# Reshaping a nanobody against the PGDYG protein

Target, the PGDYG protein (possibly one domain of it): MNYKVEVKCQAVQFDGNLVNMPNWFLDRFAVAKQNNEWLLFDDDNGESVIQLGDYVVLYPDDGLEIVPADVFATRFTAYA

Starting nanobody: QVQLQESGGGLVQPGGSLRLSCAASGRVRSINFDSWFRQAPGKEREFVATALFSLGRAFYADSVQGRFTVSRDNAKNTVYLQMNSLKPEDTAVYYCAINVTTLGGERSGYWGQGTQVTVSS

A model of the two together, with the target as the first chain:
């Protein structure tokens, strides 16, 4: 049997400054720039390379995904 | 709730030093990490430094490496940006962003209101 389910998540586009970051981002993540690379840090020593324009996606189970903008546009749909 | 007080800005000659402070007050147990960004007139806000205090790691923008240092005073719930060998290009409003653990055990992030630093030739 094949099943699917709609998963709702929170997402924000990384722009290299934190002016427009939502509280859920600020509550969990630090960012840094070194050697022309951006790094994203989460609570449990997670270190990831992130590019300007990538989306940071937070799932209900606290799962984290970094998604390039073009992939995000095809995989995710905004809702109200 | 948690309140931030930024201080330590001002006017300084090239080659001078300033220490910016970002003090957290209210329901704060500890400071987890601190980031500094700056914004010059007509420019985008840019990364300056991040310190991950539990990991003992710090990161600095190439333009400030070796001149700026982030530190923390746990007793005062205050973080500092020590700025040495200041250049006119360092002129900007400096913003601290901190992440704290509250007395309720939650992690919470906050921005300061900004502190003007002017390096005048």
């Amino acid at each position: 049997m094949n099943y699917k389910v709609e998963v709702k998540c929170q997402a924000v586009q990384f722009d290299g400054n934190l002016v427009n970051m939502p509280n859920w981002f600020l509550d969990r993540f630090a960012v840094a720039k070194q050697n022309n690379e951006w790094l994203l840090f989460d609570d449990d020593n997670g270190e990831s390379v992130i590019q300007l324009g990538d989306y940071v996606v937070l799932y209900p189970d606290d799962g984290l995904e970094i998604v390039p903008a073009d992939v995000f546009a095809t995989r995710f749909t905004a809702y109200a | 709730q948690v309140q931030l007080q930024e201080s330590g800005g001002g006017l300084v000659q090239p080659g001078g030093s300033l220490r910016l402070s970002c003090a957290a007050s209210g329901r704060v147990r500890s400071i987890n990490f601190d980031s500094w960004f700056r914004q010059a007139p007509g420019k985008e806000r840019e990364f300056v430094a991040t310190a991950l205090f539990s990991l003992g790691r710090a990161f600095y923008a190439d333009s400030v490496q070796g001149r700026f240092t982030v530190s923390r005073d746990n007793a005062k719930n205050t973080v500092y940006l020590q700025m040495n060998s200041l250049k006119p290009e360092d002129t900007a409003v400096y913003y601290c962003a901190i992440n704290v653990t509250t007395l309720g055990g939650e992690r919470s992030g906050y921005w300061g209101q900004g502190t003007q630093v002017t390096v005048s030739s």

The site combined a helical stretch of the target (L26, D27, R28), a largely hydrophobic surface (F29, A30, V31, A32, L39, F41) and an acidic patch (D42, D43, D44, E47), with L18 to one side. Numbering is sequential along each chain and follows no antibody scheme.

The starting nanobody laid F33 of CDR1, L52 and F59 of CDR2, and framework F47 on the hydrophobic surface. In CDR3, N99 hydrogen-bonded to the backbone of target L26 and D27. Binder R57 and R107 formed salt bridges with target E47 and D43, respectively. All structures and mutation effects described here were computed, not measured.

## 1. S108R/G109A

The CDR3 pair S108R/G109A was predicted to strengthen binding. S108 had only grazed target D27, whereas arginine formed a salt bridge with it. A109 kept glycine's backbone hydrogen bond to D27 and added packing against target L26. Either gain could have outweighed the loss of a backbone hydrogen bond between binder W111 and target L18. This candidate became the running best.

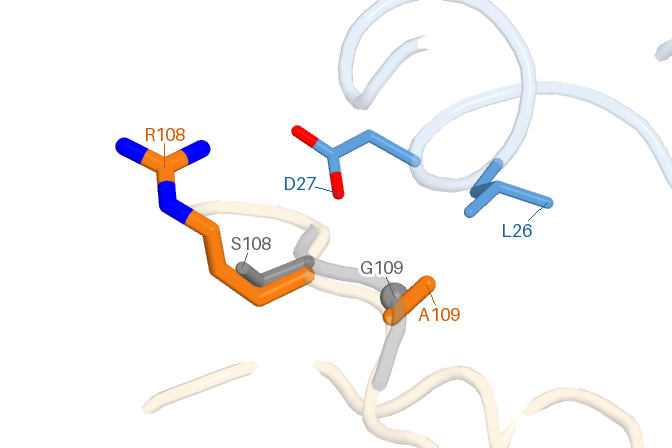
S108R/G109A beside target L26 and D27, with old side chains in gray, new ones in orange and target residues in blue. In every panel, a dashed line is a polar contact in that particular model; the description keeps to bonds found in a majority of the models.

## 2. F59Y/N99F

With F59Y/N99F, the nanobody was predicted to bind worse. Y59 preserved the packing on target A32, Q34, L39 and F41 and added a hydrogen bond to E47. F99 lay against target R28, F29 and A30, but a phenyl ring cannot make asparagine's hydrogen bonds, and binder A109 also lost its hold on target L26 and D27. That made position 99 the likelier cause.

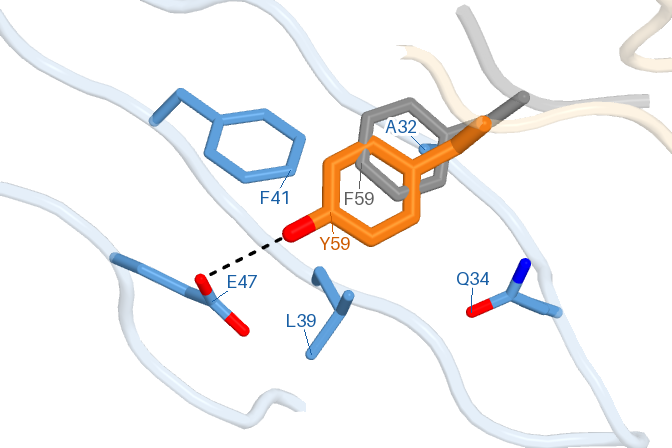
F59Y with target A32, Q34, L39, F41 and E47.

## 3. S35I/L52I

S35I/L52I left predicted binding essentially unchanged. In CDR1, S35 had brushed target V31, and isoleucine came near L18, L26 and A30 as well without packing firmly. I52 retained the contact with target F41 and added A30. The extra hydrophobic contact brought no evident benefit, and the pair was not kept.

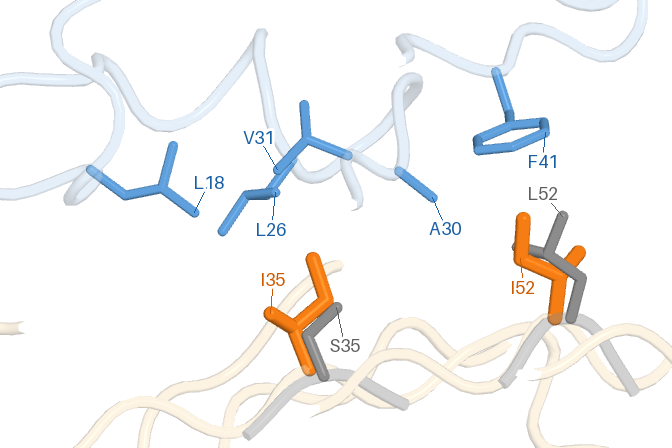
S35I/L52I with target L18, L26, A30, V31 and F41.

## 4. F33L/N99I

F33L/N99I was predicted to weaken binding severely. The candidate had no reliable docked position, so only the old contacts offer clues. It gave up the aromatic ring that covered target F29 and A30, along with the amide that bonded to the backbone of L26 and D27. Either loss might have been enough.

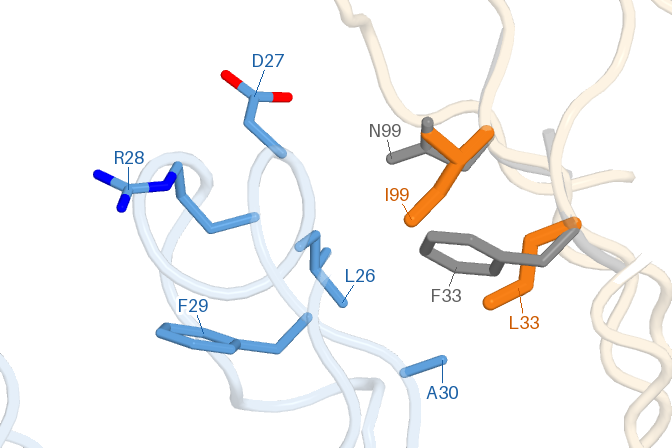
F33L/N99I with target L26 through A30.

## 5. R107K/R108K

Predicted binding stayed about level with R107K/R108K. K107 maintained the salt bridge to target D43, while K108 lost the one to D27, and binder N99 lost its bond to the D27 backbone. The salt bridge from position 108 therefore seemed dispensable, at least with both positive charges still present. The running best kept its arginines.

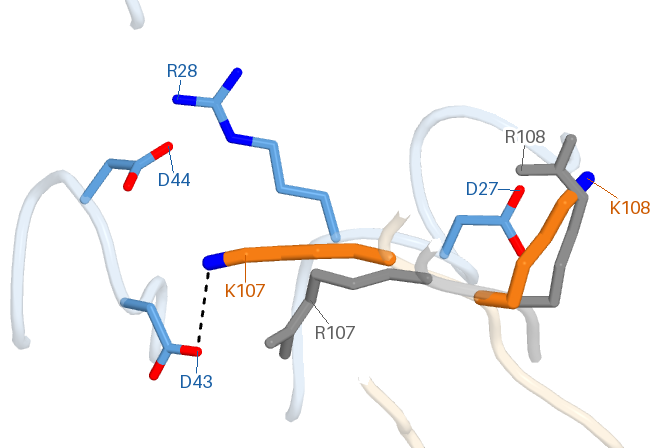
R107K/R108K with target D27, R28, D43 and D44.

## 6. N99H/R108N

The N99H/R108N candidate was predicted to bind worse. Histidine made only glancing contact with target L26, replacing asparagine's backbone hydrogen bonds, and N108 no longer paired with target D27. Since candidate 5 had tolerated losing that salt bridge, the poor fit of histidine was a plausible cause, though the loss of charge could also have mattered.

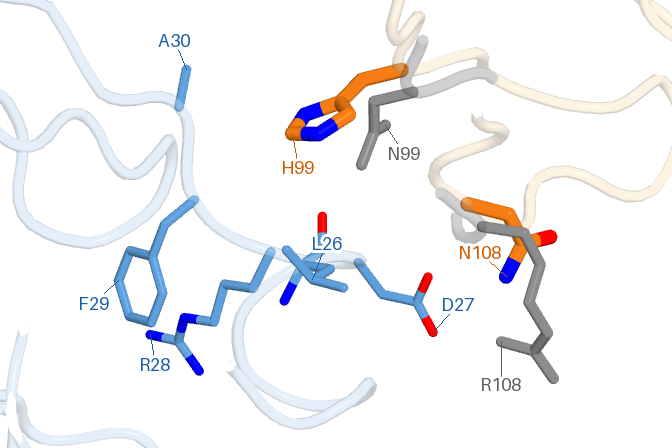
N99H/R108N with target L26 through A30.

## 7. T50D/N99S

For T50D/N99S, the prediction was much weaker binding, with no dependable placement on the target. Binder T50 had hydrogen-bonded to the backbone of target V31. Aspartate would put a charge against a hydrophobic strand, where shedding water is costly, and serine at 99 may have been too short to reach the target's backbone.

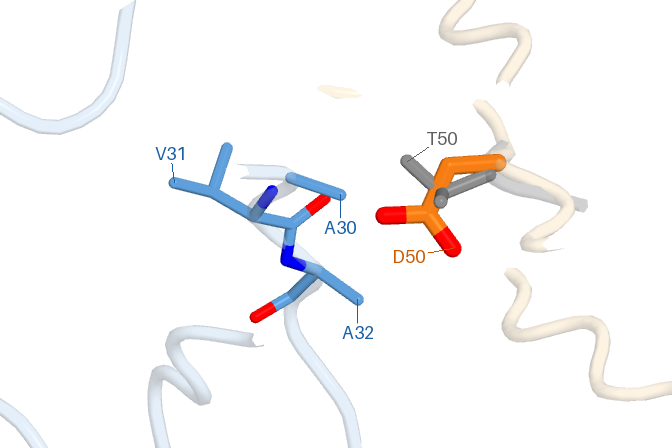
T50D, laid onto the earlier design's pose, with target A30, V31 and A32.

## 8. F33Y/R108Y

F33Y/R108Y was predicted to weaken binding. Y33 packed on target F29 and A30 as phenylalanine had, while Y108 traded the salt bridge with target D27 for a marginal contact. An unpartnered hydroxyl at 33 or the missing charge at 108 could explain the decline, but the contacts did not distinguish them.

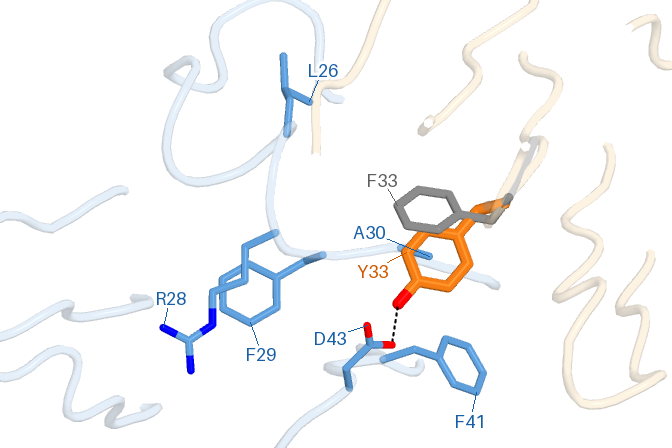
F33Y with target L26, R28, F29, A30, F41 and D43.

## 9. T50V/L52T

The nanobody carrying T50V/L52T in CDR2 was predicted to bind better. Valine, shaped like threonine but nonpolar, gave up the hydrogen bond to target V31 and packed on F41. The smaller T52 still touched F41, as leucine had. Binder F33 shifted from target F29 toward F41 and D42, while the framework lost contacts with target V19 and W38. Closer packing around F41 may have been worth more than the hydrogen bond. Both mutations entered the running best.

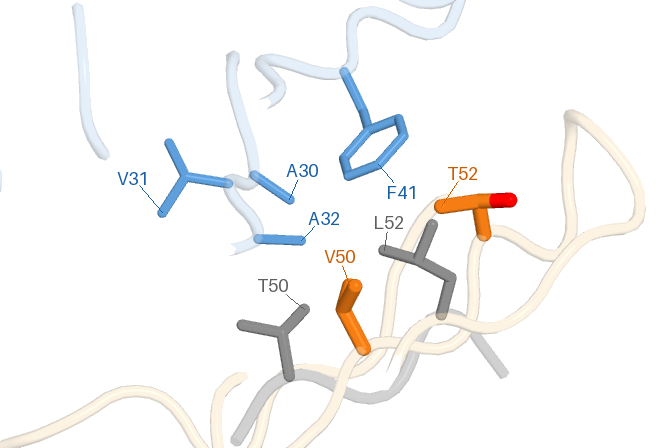
T50V/L52T with target A30, V31, A32 and F41.

## 10. S54N/R57G

S54N/R57G, also in CDR2, was predicted to strengthen binding further. S54 had scarcely reached target D43, but the longer asparagine packed against it and formed a hydrogen bond. G57 abandoned the salt bridge with target E47 and made no lasting contact. Meanwhile, binder R107 moved from target D43 to D42 and D44, and F33 regained target F29. Wider engagement of the acidic patch probably helped, although glycine might also have relaxed the loop. This became the running best.

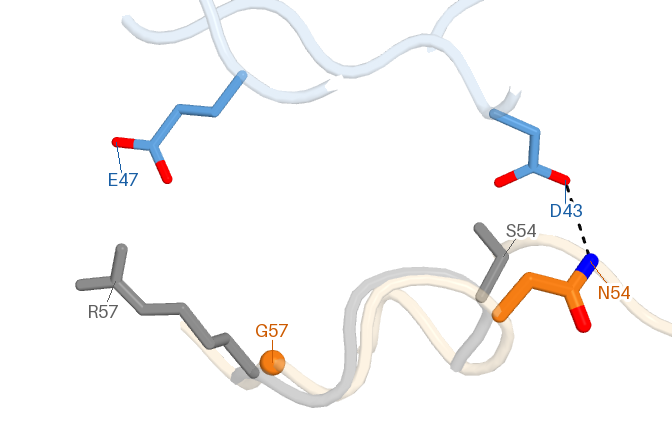
S54N/R57G with target D43 and E47.

## 11. F33P/F59Q

F33P/F59Q was predicted to bind far worse and gave no credible complex. In the running best, F33 covered target F29, A30, F41 and D42, and F59 covered A32, L39 and F41. Removing both rings presumably stripped out much of the hydrophobic interface, and proline may also have distorted CDR1.

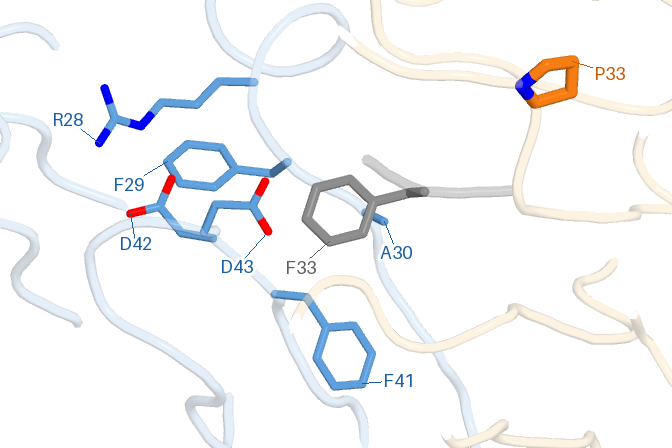
F33P, laid onto the earlier design's pose, with target R28, F29, A30, F41, D42 and D43.

## 12. L55Y/R108A

A large drop in predicted binding followed L55Y/R108A. In CDR2, L55 had packed on target F41, D43 and G46. Tyrosine left F41, picked up D42 and hydrogen-bonded to the D43 backbone, while binder N54 lost its packing on D43. R108 by now only skimmed target D27, as did alanine. Losing the F41 contact or the positive charge may have hurt, but these modest changes did not explain so large a drop.

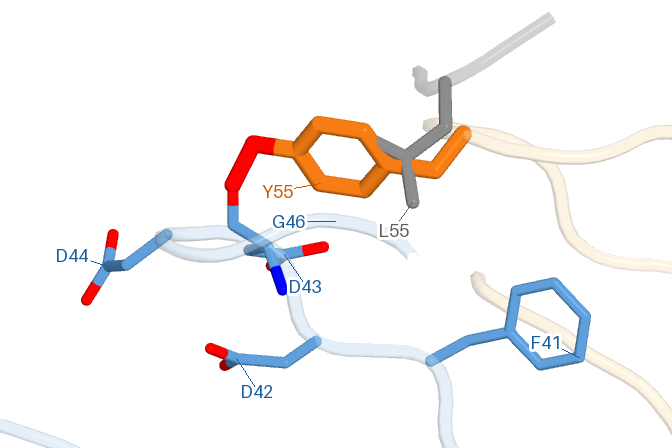
L55Y with target F41, D42, D43, D44 and G46.

## 13. F59S/N99R

F59S/N99R was predicted to weaken binding greatly, and the candidate could not be placed with confidence. Serine is too small and polar to replace a ring on target A32, L39 and F41. Arginine can donate hydrogen bonds, but was probably too long to meet the backbone of target L26 and D27 as N99 had.

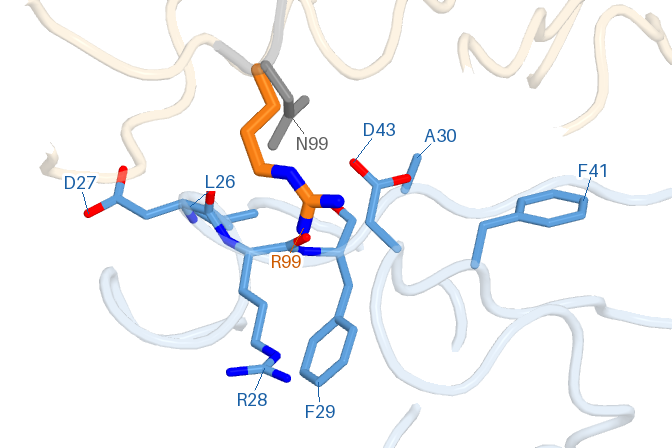
N99R, laid onto the earlier design's pose, with target L26 through A30, F41 and D43.

## 14. N32L/F59I

With N32L/F59I, predicted binding was weaker. Binder L32 packed on target D43, which asparagine had barely reached, and binder N54 lost its hydrogen bond to that carboxylate. I59 kept target A32 and F41 but exchanged L39 for Q34. A nonpolar group crowding D43 and poorer coverage of the hydrophobic strands were both plausible costs.

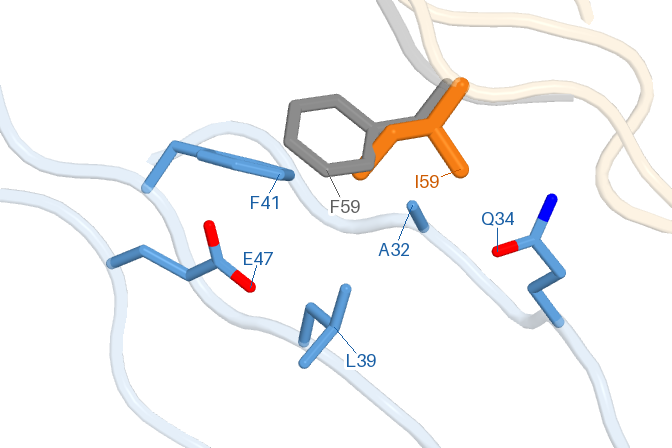
F59I with target A32, Q34, L39, F41 and E47.

## 15. N54W/R107S

The N54W/R107S candidate was predicted to bind much worse. Tryptophan spread over target F41, D42 and D43 but lost the hydrogen bond to D43, and binder F33 and T52 came off F41. S107 bonded to the backbone of target D27, in place of arginine's salt bridges to D42 and D44. Leaving the acidic patch without these partners apparently outweighed any relief from removing a positive charge near target R28.

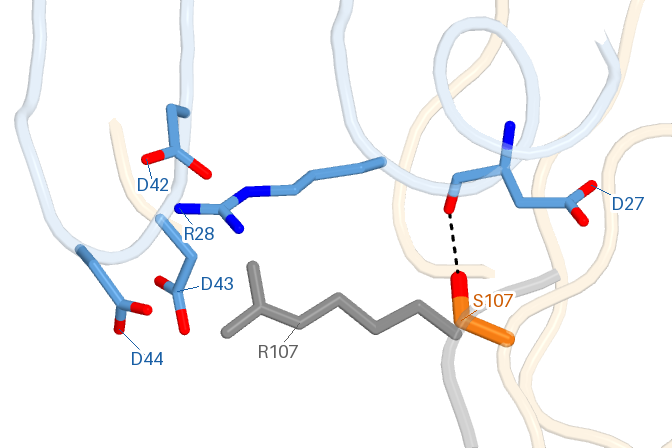
R107S with target D27, R28, D42, D43 and D44.

## 16. F59I/R107S

Combining F59I/R107S was predicted to weaken binding sharply, leaving no trustworthy binding mode. The candidate lacked both the ring on target A32, L39 and F41 and the charge facing D42 and D44. Isoleucine at 59 had accompanied a milder decline in candidate 14, whereas both R107S candidates fell steeply, which suggested that the arginine mattered.

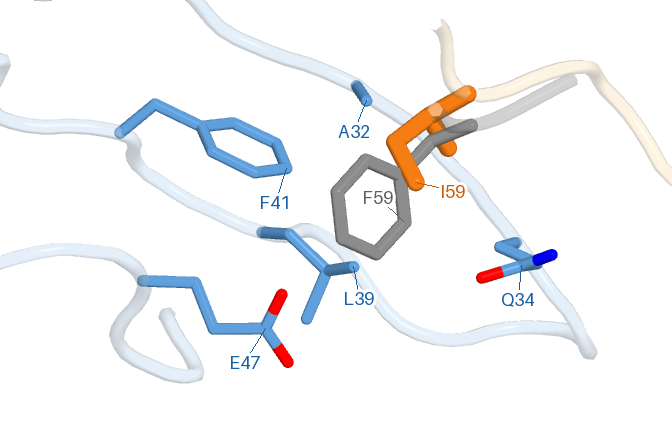
F59I with target A32, Q34, L39, F41 and E47.

## 17. F33D/N99E

F33D/N99E was predicted to bind far worse, again without a settled position on the target. Aspartate replaced the ring on target F29, A30 and F41, and glutamate lacks the amide donor that N99 offered the backbone of L26 and D27. Both also added negative charge near an already acidic surface.

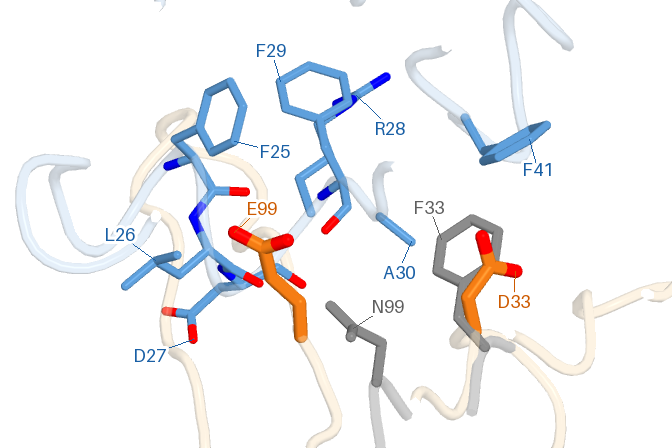
F33D/N99E, laid onto the earlier design's pose, with target F25 through A30 and F41.

## 18. G57R/N99Q

G57R/N99Q was predicted to weaken binding substantially. R57 restored the salt bridge to target E47, but binder N54 lost its hydrogen bond to D43 and F33 left target F29. Glutamine, one carbon longer than asparagine, bonded to the backbone of target D27 and R28 instead of L26 and D27. That shift may have been costly, though its effect could not be separated from the return of arginine.

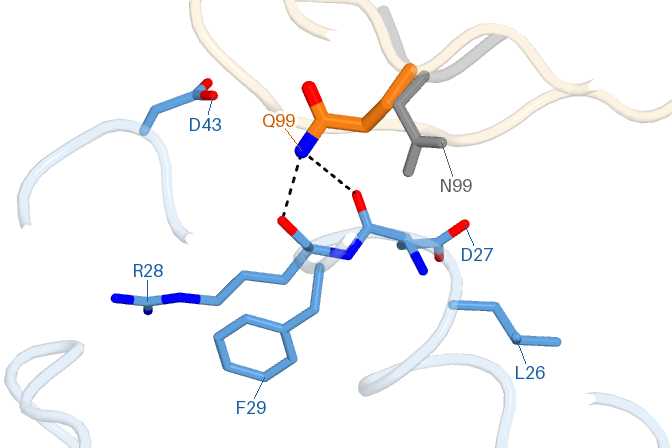
N99Q with target L26, D27, R28, F29 and D43.

## What the predictions favor

The best design overall was candidate 10, carrying T50V/L52T/S54N/R57G/S108R/G109A. It was predicted to bind far better than the starting nanobody, with a confidently modelled interface.

Final nanobody: QVQLQESGGGLVQPGGSLRLSCAASGRVRSINFDSWFRQAPGKEREFVAVATFNLGGAFYADSVQGRFTVSRDNAKNTVYLQMNSLKPEDTAVYYCAINVTTLGGERRAYWGQGTQVTVSS

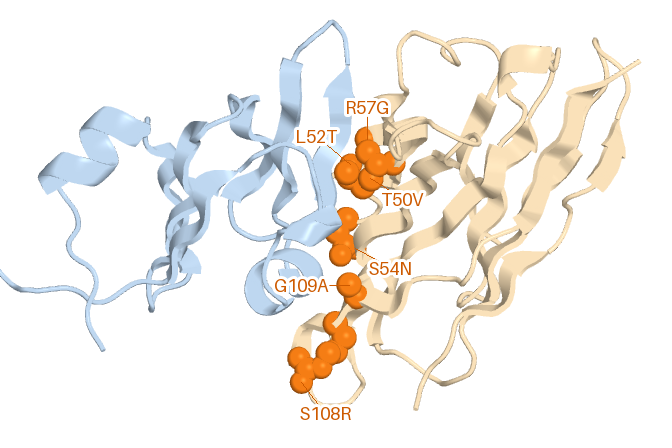
The final complex, with the target in pale blue, the binder in pale orange and side chains that differ from the start as orange spheres.

Because mutations came in pairs, preferences at single positions remain inferences. The predictions favor hydrophobic coverage around target F41, with phenylalanine at binder 33 and 59, leucine at 55, and compact valine and threonine at 50 and 52. Framework F37, F47 and W111 extended that coverage to target L18 and A32.

At the target's helix, they favor asparagine at binder 99, bonding to the backbone of L26 and D27, and a small residue at 109. Every candidate that replaced N99 was predicted to bind worse. At the acidic patch, they favor a hydrogen-bond donor such as N54 for target D43 and a positive charge at binder 107. A positive residue at 108 also seemed worth keeping, although neither its salt bridge to target D27 nor the one from 57 to E47 appeared necessary.

The changes to avoid, on these predictions, are acidic residues facing the hydrophobic surface, bulky aromatics at 54 or 55, loss of the rings at 33 and 59, and any trade of N99 or the charge at 107 for extra packing.